Changing a minibinder against a FeoA domain protein

The target is a FeoA domain protein from Bythopirellula, possibly one domain of a longer chain. The binding site runs along its N-terminal loop and over neighboring strands and short helices.

Target sequence: MPHVENIEPLITLGMLRSGQQATVHSLVGSTELVRHLSELGIHEGALLEMLRPGSTCILRINGTKLCVRGDELLRVMVTPLTTTRQAG

The starting binder is helical, with 94 residues: NKASRRTIKKTQRILVKLLMKAIDKHSGLFKLLAGGSAKQREALRNFFLANSRVVKRAAKRLVKKGKKVTYKRLKKAFKKREKKEVKKLKKAAQ

This is the structural model for those sequences.
Amino acid sequence: MPHVENIEPLITLGMLRSGQQATVHSLVGSTELVRHLSELGIHEGALLEMLRPGSTCILRINGTKLCVRGDELLRVMVTPLTTTRQAG
Amino acid sequence: NKASRRTIKKTQRILVKLLMKAIDKHSGLFKLLAGGSAKQREALRNFFLANSRVVKRAAKRLVKKGKKVTYKRLKKAFKKREKKEVKKLKKAAQ
Repeated sequence: MPHVENIEPLITLGMLRSGQQATVHSLVGSTELVRHLSELGIHEGALLEMLRPGSTCILRINGTKLCVRGDELLRVMVTPLTTTRQAG
Repeated sequence: NKASRRTIKKTQRILVKLLMKAIDKHSGLFKLLAGGSAKQREALRNFFLANSRVVKRAAKRLVKKGKKVTYKRLKKAFKKREKKEVKKLKKAAQ
């Protein structure tokens, strides 16, 4: 089967559904915003999971839960993963 | 395959630029929907999916015709779809 993931859709991080994982593709914003998000672990290549979407989002990154404002996540483009992790 | 990868990366770079310009142009609308109901957030998600698909299709068409993938050519396809999708977002915001 041809891989369509190579031209997978880009959505903003806040648009992930609850339980959905994604890889951060790019951050587009001020130097301060990019630094702020990067310090939280939200940087290019990072794997993250949306736990609760909304005006205040709860994310999981490297086993840590983070609260982030949903409007800040408009500047973060992600590629949703098609595979769900099986925890057993 | 390497030529396909370069085209994919260029297409994604252009798509990010186009999406960010759309977000900036309608920033109040996007912020409202991003923090809104599940239905409103789904409408916003569909905006991104629809525009990603249109730009992907336009890039594939250009390659098939032997034309270079450029910002100007992808912007043309994006703006047609963006206009339609923004109308849907405005309805979802009401």

All structures and binding effects here are computed, and none has been tested by experiment. Each variant is made from the parent, the best design so far, and compared with it. Changed residues always belong to the binder, and the partners they contact belong to the target.

What does Leu15Ala + Met20Trp + Lys31Thr + Lys56Arg do? Leu15 rests on target Leu10, Met20 on Val28, Arg75 and Met77, Lys31 on Asp71, and Lys56 on Ile7.

Result: Predicted affinity decreases sharply. Trp20 adds a hydrogen bond to target Ser26 and Arg56 shifts to Glu8, but Ala15 and Thr31 hardly reach their partners. Lost packing may outweigh the gains.

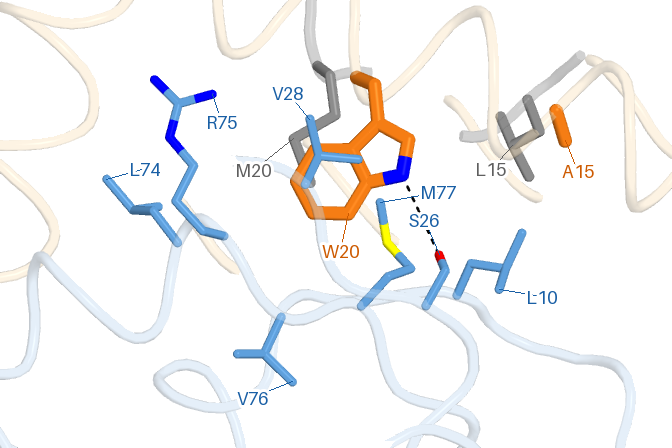
Met20Trp and Leu15Ala near target Leu10, Ser26, Arg75 and Met77, with old side chains gray, new ones orange and target residues blue. Throughout, dashed lines are the polar contacts of just the one model drawn; the description keeps to bonds found in a majority of the models.

Binder Arg41 lies against target Gly54. How does Arg41Ser fare?

Result: It is predicted to impair binding greatly. Ser41 loses Gly54 and only grazes target Met15. Glycine leaves the backbone exposed, and arginine's length and charged tip may both suit that surface.

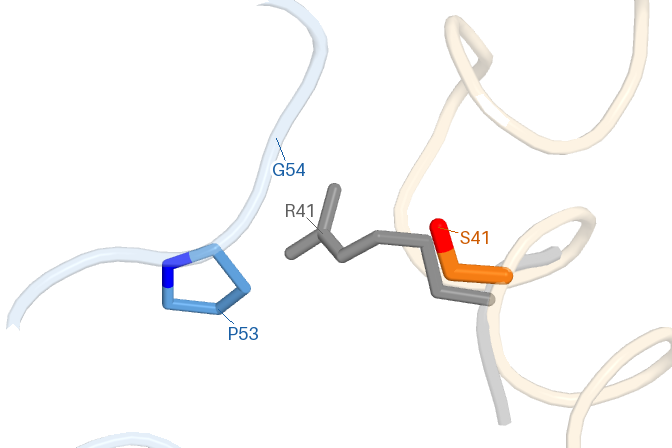
Arg41Ser with target Pro53 and Gly54.

What follows from Ala34Asp, where the alanine touches target Leu74?

Result: The variant scores below the parent. Asp34 keeps that contact, but binder Phe30 and Lys31 lose theirs. A larger, charged group probably fits poorly between target Leu74 and acidic Asp71.

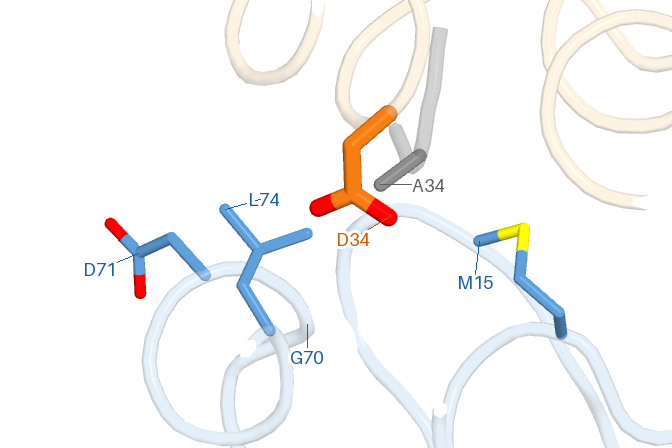
Ala34Asp with target Asp71 and Leu74.

How does Leu15Phe + Asp24Gln + Phe48Tyr + Ser52Asp compare? Leu15 meets target Leu10, Asp24 forms a salt bridge with Arg75, Phe48 covers Ile11, Thr12 and Met15, and Ser52 hydrogen-bonds to the Leu10 backbone.

Result: The set is predicted to be harmful. These contacts largely persist and Tyr48 adds a hydrogen bond to target Thr12, but the salt bridge becomes a hydrogen bond alone. Losing that charge pair is one possible cost.

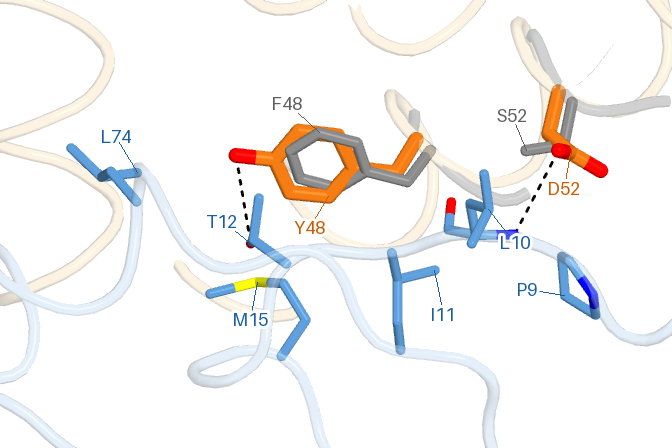
Phe48Tyr and Ser52Asp with target Pro9, Leu10, Thr12 and Met15.

Binder Thr7 has no lasting contact with the target. What is the effect of Thr7Ile?

Result: Predicted affinity increases, and this variant becomes the parent. Ile7 settles against target Pro2 and Val4, and binder Ile8 also reaches Val4. A hydrophobic side chain likely helps hold this nonpolar part of the target's N-terminus.

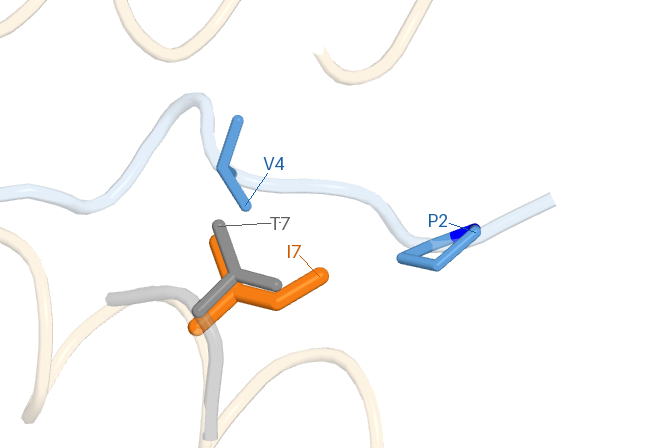
Thr7Ile with target Pro2 and Val4.

What about Gly35Asn, where the glycine just brushes target Ser55?

Result: It scores level with the parent and is not kept. Asn35 contacts target Ser55 and hydrogen-bonds to Asp71, while binder Phe30 leaves Leu74, so gain and loss may cancel.

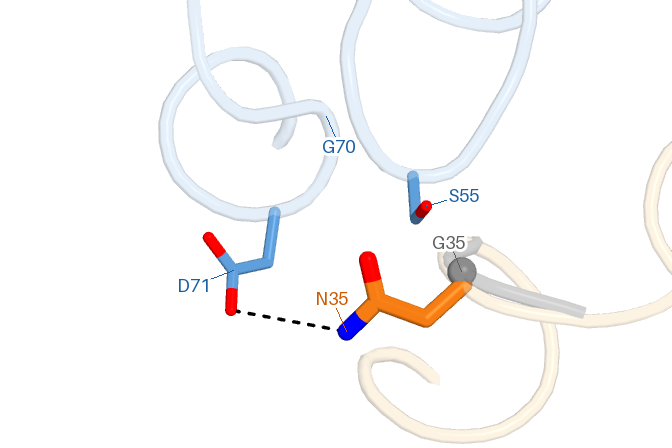
Gly35Asn with target Ser55 and Asp71.

How does Ala34Leu do, again beside target Leu74?

Result: By the model, it is less likely to bind. Leu34 also reaches target Gly70 and Asp71, but binder Arg41, Phe48 and Leu49 each lose a contact. Since aspartate also scores below alanine, size may be the problem here.

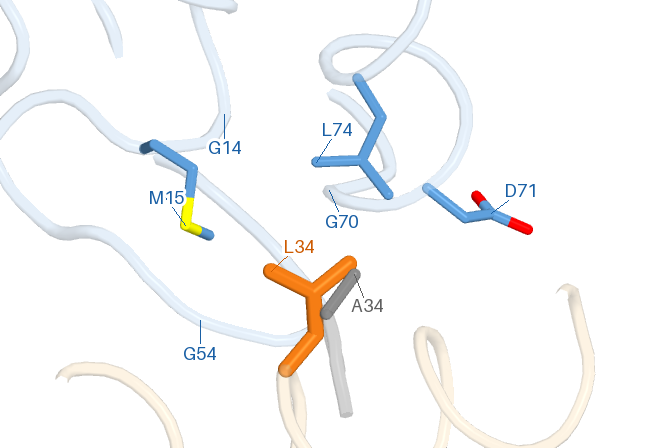
Ala34Leu with target Gly70, Asp71 and Leu74.

What comes of Gln12Asn + Arg41Gln + Ser52Gly + Lys64Leu? Gln12 and Ser52 hydrogen-bond to the backbone of target Glu8 and Leu10, respectively. Arg41 touches Gly54, and Lys64 skims Met1.

Result: The variant scores far below the parent. Asn12 lies against target Leu10, but both backbone bonds vanish, Gln41 makes only glancing contact and Leu64 has no regular partner. The target's loop probably loses useful anchors, and replacing Arg41 may add to the cost.

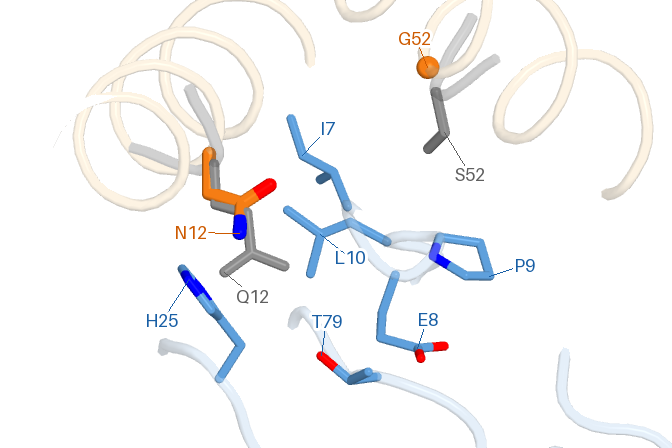
Gln12Asn and Ser52Gly with target Glu8, Pro9, Leu10 and His25.

Where does Ile8Val + Phe30Ile + Arg41Gln + Glu42Gln lead? Ile8 touches target Val4 and Ile7, Phe30 meets Leu74, Arg41 meets Gly54, and Glu42 pairs with Arg17.

Result: Predicted affinity drops steeply. Val8 and Ile30 retain their partners, but Gln41 scarcely reaches the target and Gln42 offers Arg17 only a hydrogen bond. The two lost charges are plausible causes.

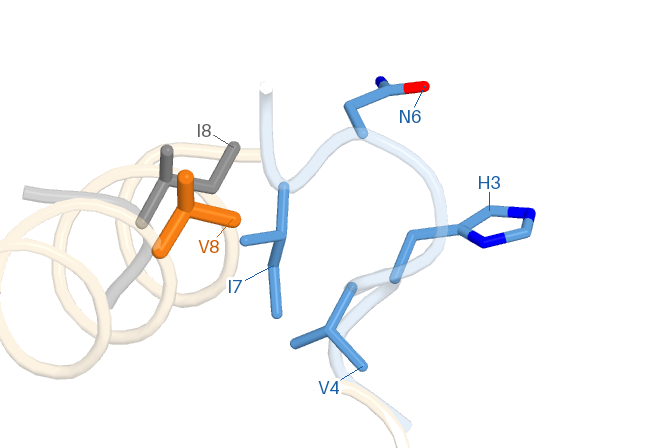
Ile8Val with target Val4, Asn6 and Ile7.

What does Gln12Arg + Leu19Trp + Arg45Phe + Phe48Thr do? Gln12 bonds to target Glu8, Leu19 grazes Leu10 and Met77, Arg45 hydrogen-bonds to the Met15 backbone, and Phe48 covers Ile11, Thr12 and Met15.

Result: It is predicted to be very harmful. Arg12 gains a salt bridge with target Glu8 and Trp19 bonds to the Leu10 backbone, but Phe45 loses Met15 and Thr48 loses Thr12. Weaker coverage around target Met15 may outweigh the new bonds.

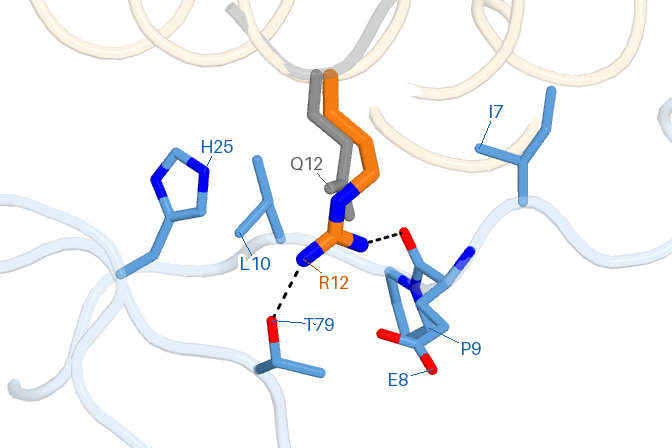
Gln12Arg with target Glu8, Leu10 and Thr79.

How does Leu15Met + Asp24Asn + Ala34Ile + Phe48Lys fare? The original residues meet target Leu10, Arg75, Leu74 and the Ile11, Thr12 and Met15 patch, respectively.

Result: The model makes binding much less likely. Met15 of the binder slips off target Leu10, Asn24 keeps only a hydrogen bond to Arg75, and Ile34 spreads to Gly14 and Gly70. Lys48 loses target Thr12 and Met15. Crowding and lost packing could both contribute.

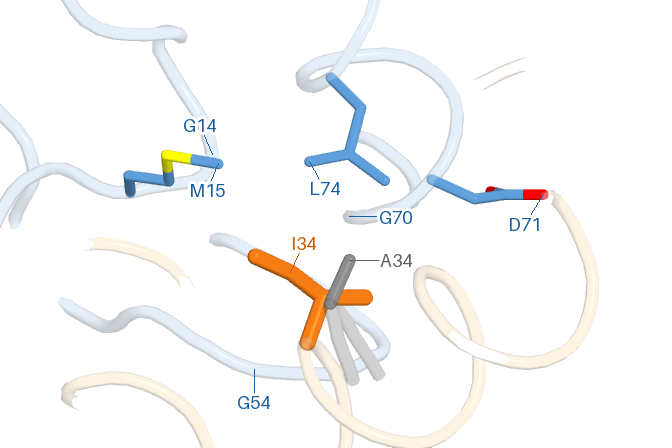
Ala34Ile with target Gly14, Gly70 and Leu74.

What happens with Ile8Val + Ala50Met + Asn51Met + Ser52Thr? Ile8 touches target Val4 and Ile7, Ser52 meets Pro9 and the Leu10 backbone, and the other two have no regular partners.

Result: This is predicted to impair binding. The changed positions keep their contacts, and neither methionine gains any. Small shifts occur elsewhere, but the contacts offer no clear explanation.

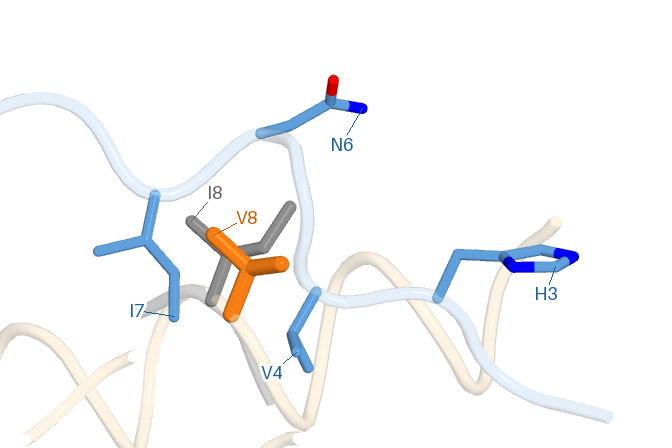
Ile8Val with target Val4 and Ile7.

And Arg41Met + Phe48Arg + Leu49Met + Lys64Arg? Arg41 touches target Gly54, Phe48 covers the Met15 patch, Leu49 rests on Pro9 and Ile11, and Lys64 skims Met1.

Result: It scores far below the parent, and the model cannot place the binder reliably, so new contacts are unknown. Losing Arg41 and putting a charge on a largely nonpolar patch are both plausible causes.

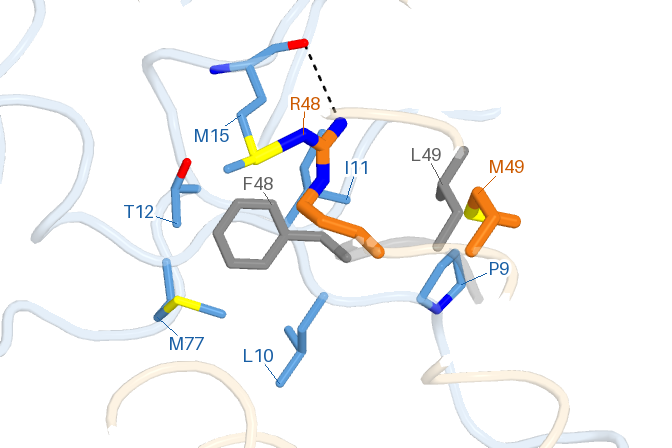
Phe48Arg and Leu49Met with target Pro9, Ile11 and Met15.

What does Leu49Met do alone, at target Pro9 and Ile11?

Result: It is predicted to be harmless but no better, so the parent stays. Met49 keeps both contacts, suggesting that either hydrophobic side chain serves.

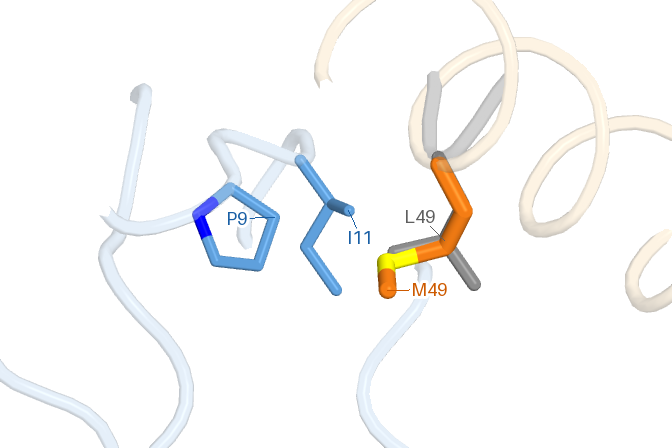
Leu49Met with target Pro9 and Ile11.

How does Leu19Asn + Gly35Asn + Asn51Met + Val86Ile compare? Leu19 grazes target Leu10 and Met77, Gly35 brushes Ser55, and the other two make no lasting contact.

Result: The set is predicted to improve binding and becomes the parent. Asn35 lies against target Ser55 and binder Gln12 gains Leu10, while Asn19 remains peripheral and Met51 and Ile86 stay clear. Gly35Asn alone is neutral, and the contacts do not reveal the source of the gain.

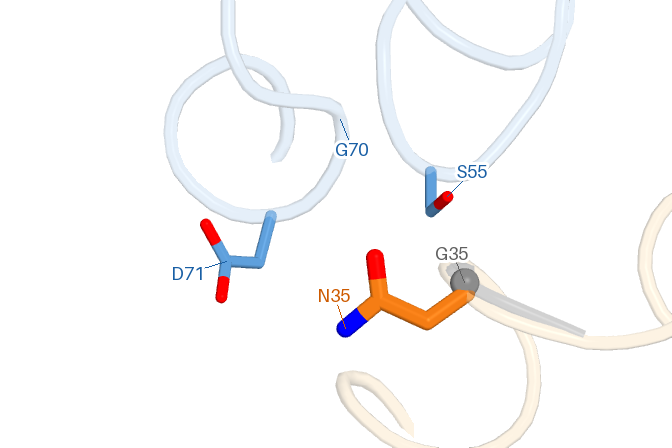
Gly35Asn with target Ser55, Gly70 and Asp71.

What follows from Val16Tyr + Asn19Val + Ala34Phe + Lys56Asn? Val16 touches target Met77, Asn19 grazes it, Ala34 meets Leu74, and Lys56 bonds to the Glu5 backbone.

Result: Predicted affinity decreases greatly. Tyr16 extends to target Ser26 and Val28, Val19 meets Met77, Phe34 spreads to Gly14, Met15, Gly70 and Asp71, and Asn56 bonds to the Ile7 backbone instead. Despite the added contacts, bulk at position 34 may again spoil the fit.

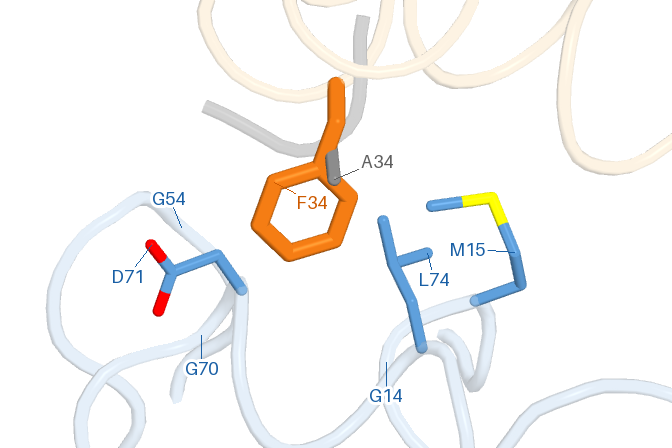
Ala34Phe with target Gly14, Met15, Asp71 and Leu74.

What about Ala3Val + Gln12Arg + Arg41Tyr + Leu44Trp? Ala3 touches target Pro2, Gln12 bonds to the Glu8 backbone, Arg41 meets Gly54, and Leu44 rests on Met15.

Result: The variant is far less likely to bind, by the model. Arg12 trades its backbone bond for a salt bridge and Trp44 reaches target Gly14 and Leu74, but Tyr41 leaves Gly54. Binder Val3, Ser4 and Ile7 lose contacts with the target's N-terminus, which may compound the loss of Arg41.

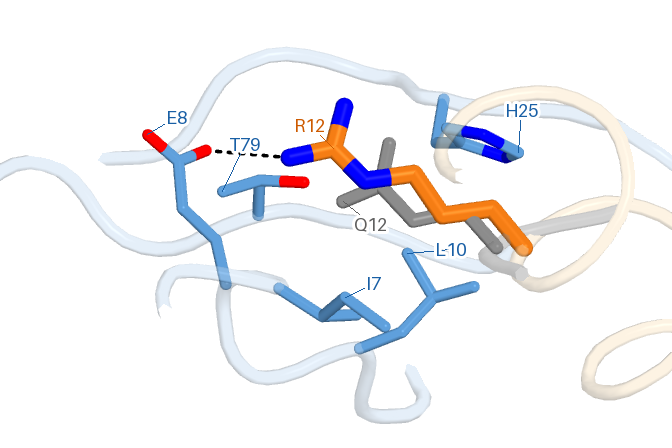
Gln12Arg with target Glu8, Leu10 and His25.

What is the effect of Asp24Pro + Arg41Gln + Lys60Glu + Lys64Phe? Asp24 pairs with target Arg75 and Lys60 with Glu5, while Arg41 touches Gly54 and Lys64 skims Met1.

Result: It is predicted to impair binding severely. Both salt bridges disappear, and Gln41 and Phe64 make only faint contact. Proline may also distort the binder's helix, and Glu60 may repel target Glu5.

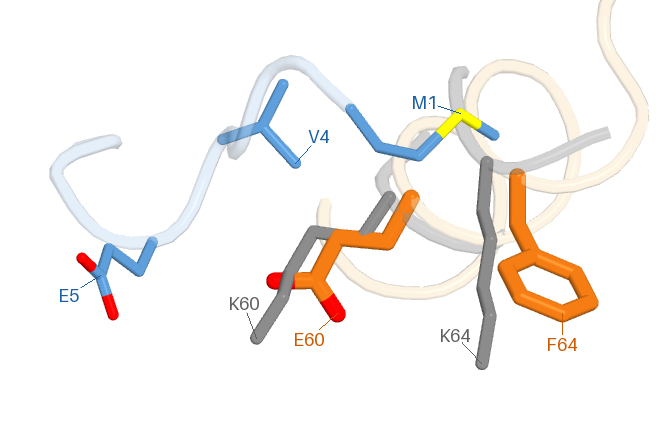
Lys60Glu and Lys64Phe with target Met1, Val4 and Glu5.

How does Ile8Val + Thr11Val + Arg13Lys + Ile86Val fare? Ile8 touches target Val4, Asn6 and Ile7, Thr11 meets Ile7, and the others have no regular partners.

Result: Predicted affinity is about unchanged, and the parent stays. Val8 and Val11 both touch target Ile7, though Val8 loses Val4 and Asn6. These conservative changes seem tolerable together.

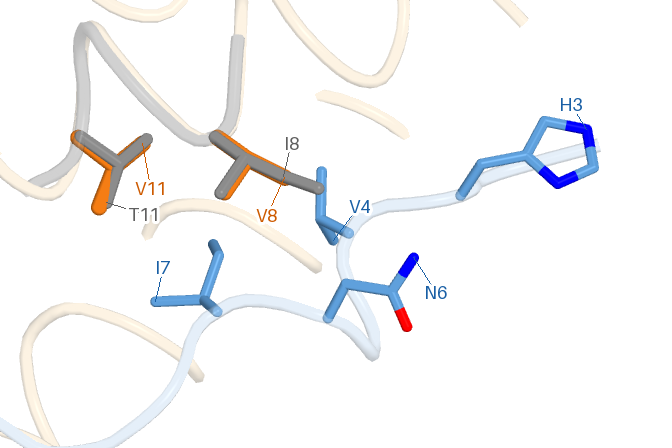
Ile8Val and Thr11Val with target Val4, Asn6 and Ile7.

The best design carries Thr7Ile + Leu19Asn + Gly35Asn + Asn51Met + Val86Ile. It scores far above the start, and its interface is predicted with confidence.

Final sequence: NKASRRIIKKTQRILVKLNMKAIDKHSGLFKLLANGSAKQREALRNFFLAMSRVVKRAAKRLVKKGKKVTYKRLKKAFKKREKKEIKKLKKAAQ

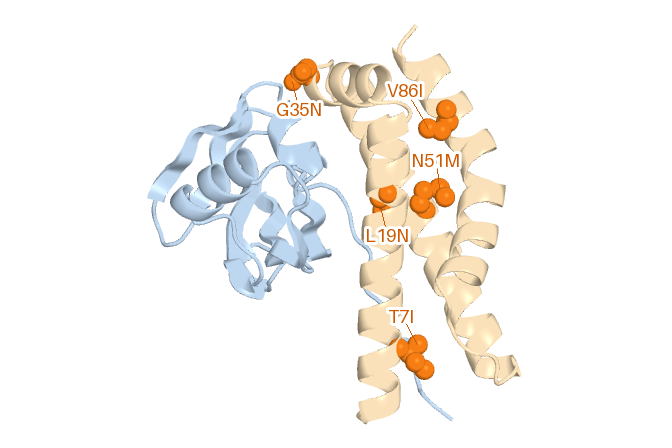
The final complex, with the target pale blue, the binder pale orange and side chains that differ from the start as orange spheres.

For this target, the predictions favor a hydrophobic residue at binder position 7 against target Pro2 and Val4, arginine at 41 over Gly54, and a small residue at 34 beside Leu74. Position 49 accepts leucine or methionine. Single changes support each of these points.

Combined changes suggest the rest, with less certainty. The predictions favor keeping nonpolar binder Leu15 on target Leu10 and Phe48 over Ile11 and Met15. They also favor backbone hydrogen bonds from binder Gln12, Arg45 and Ser52, and salt bridges from binder Asp24, Glu42 and Lys60 to target Arg75, Arg17 and Glu5. They argue against replacing Arg41, enlarging Ala34, making position 48 small or charged, or adding bulk merely to touch more of the target.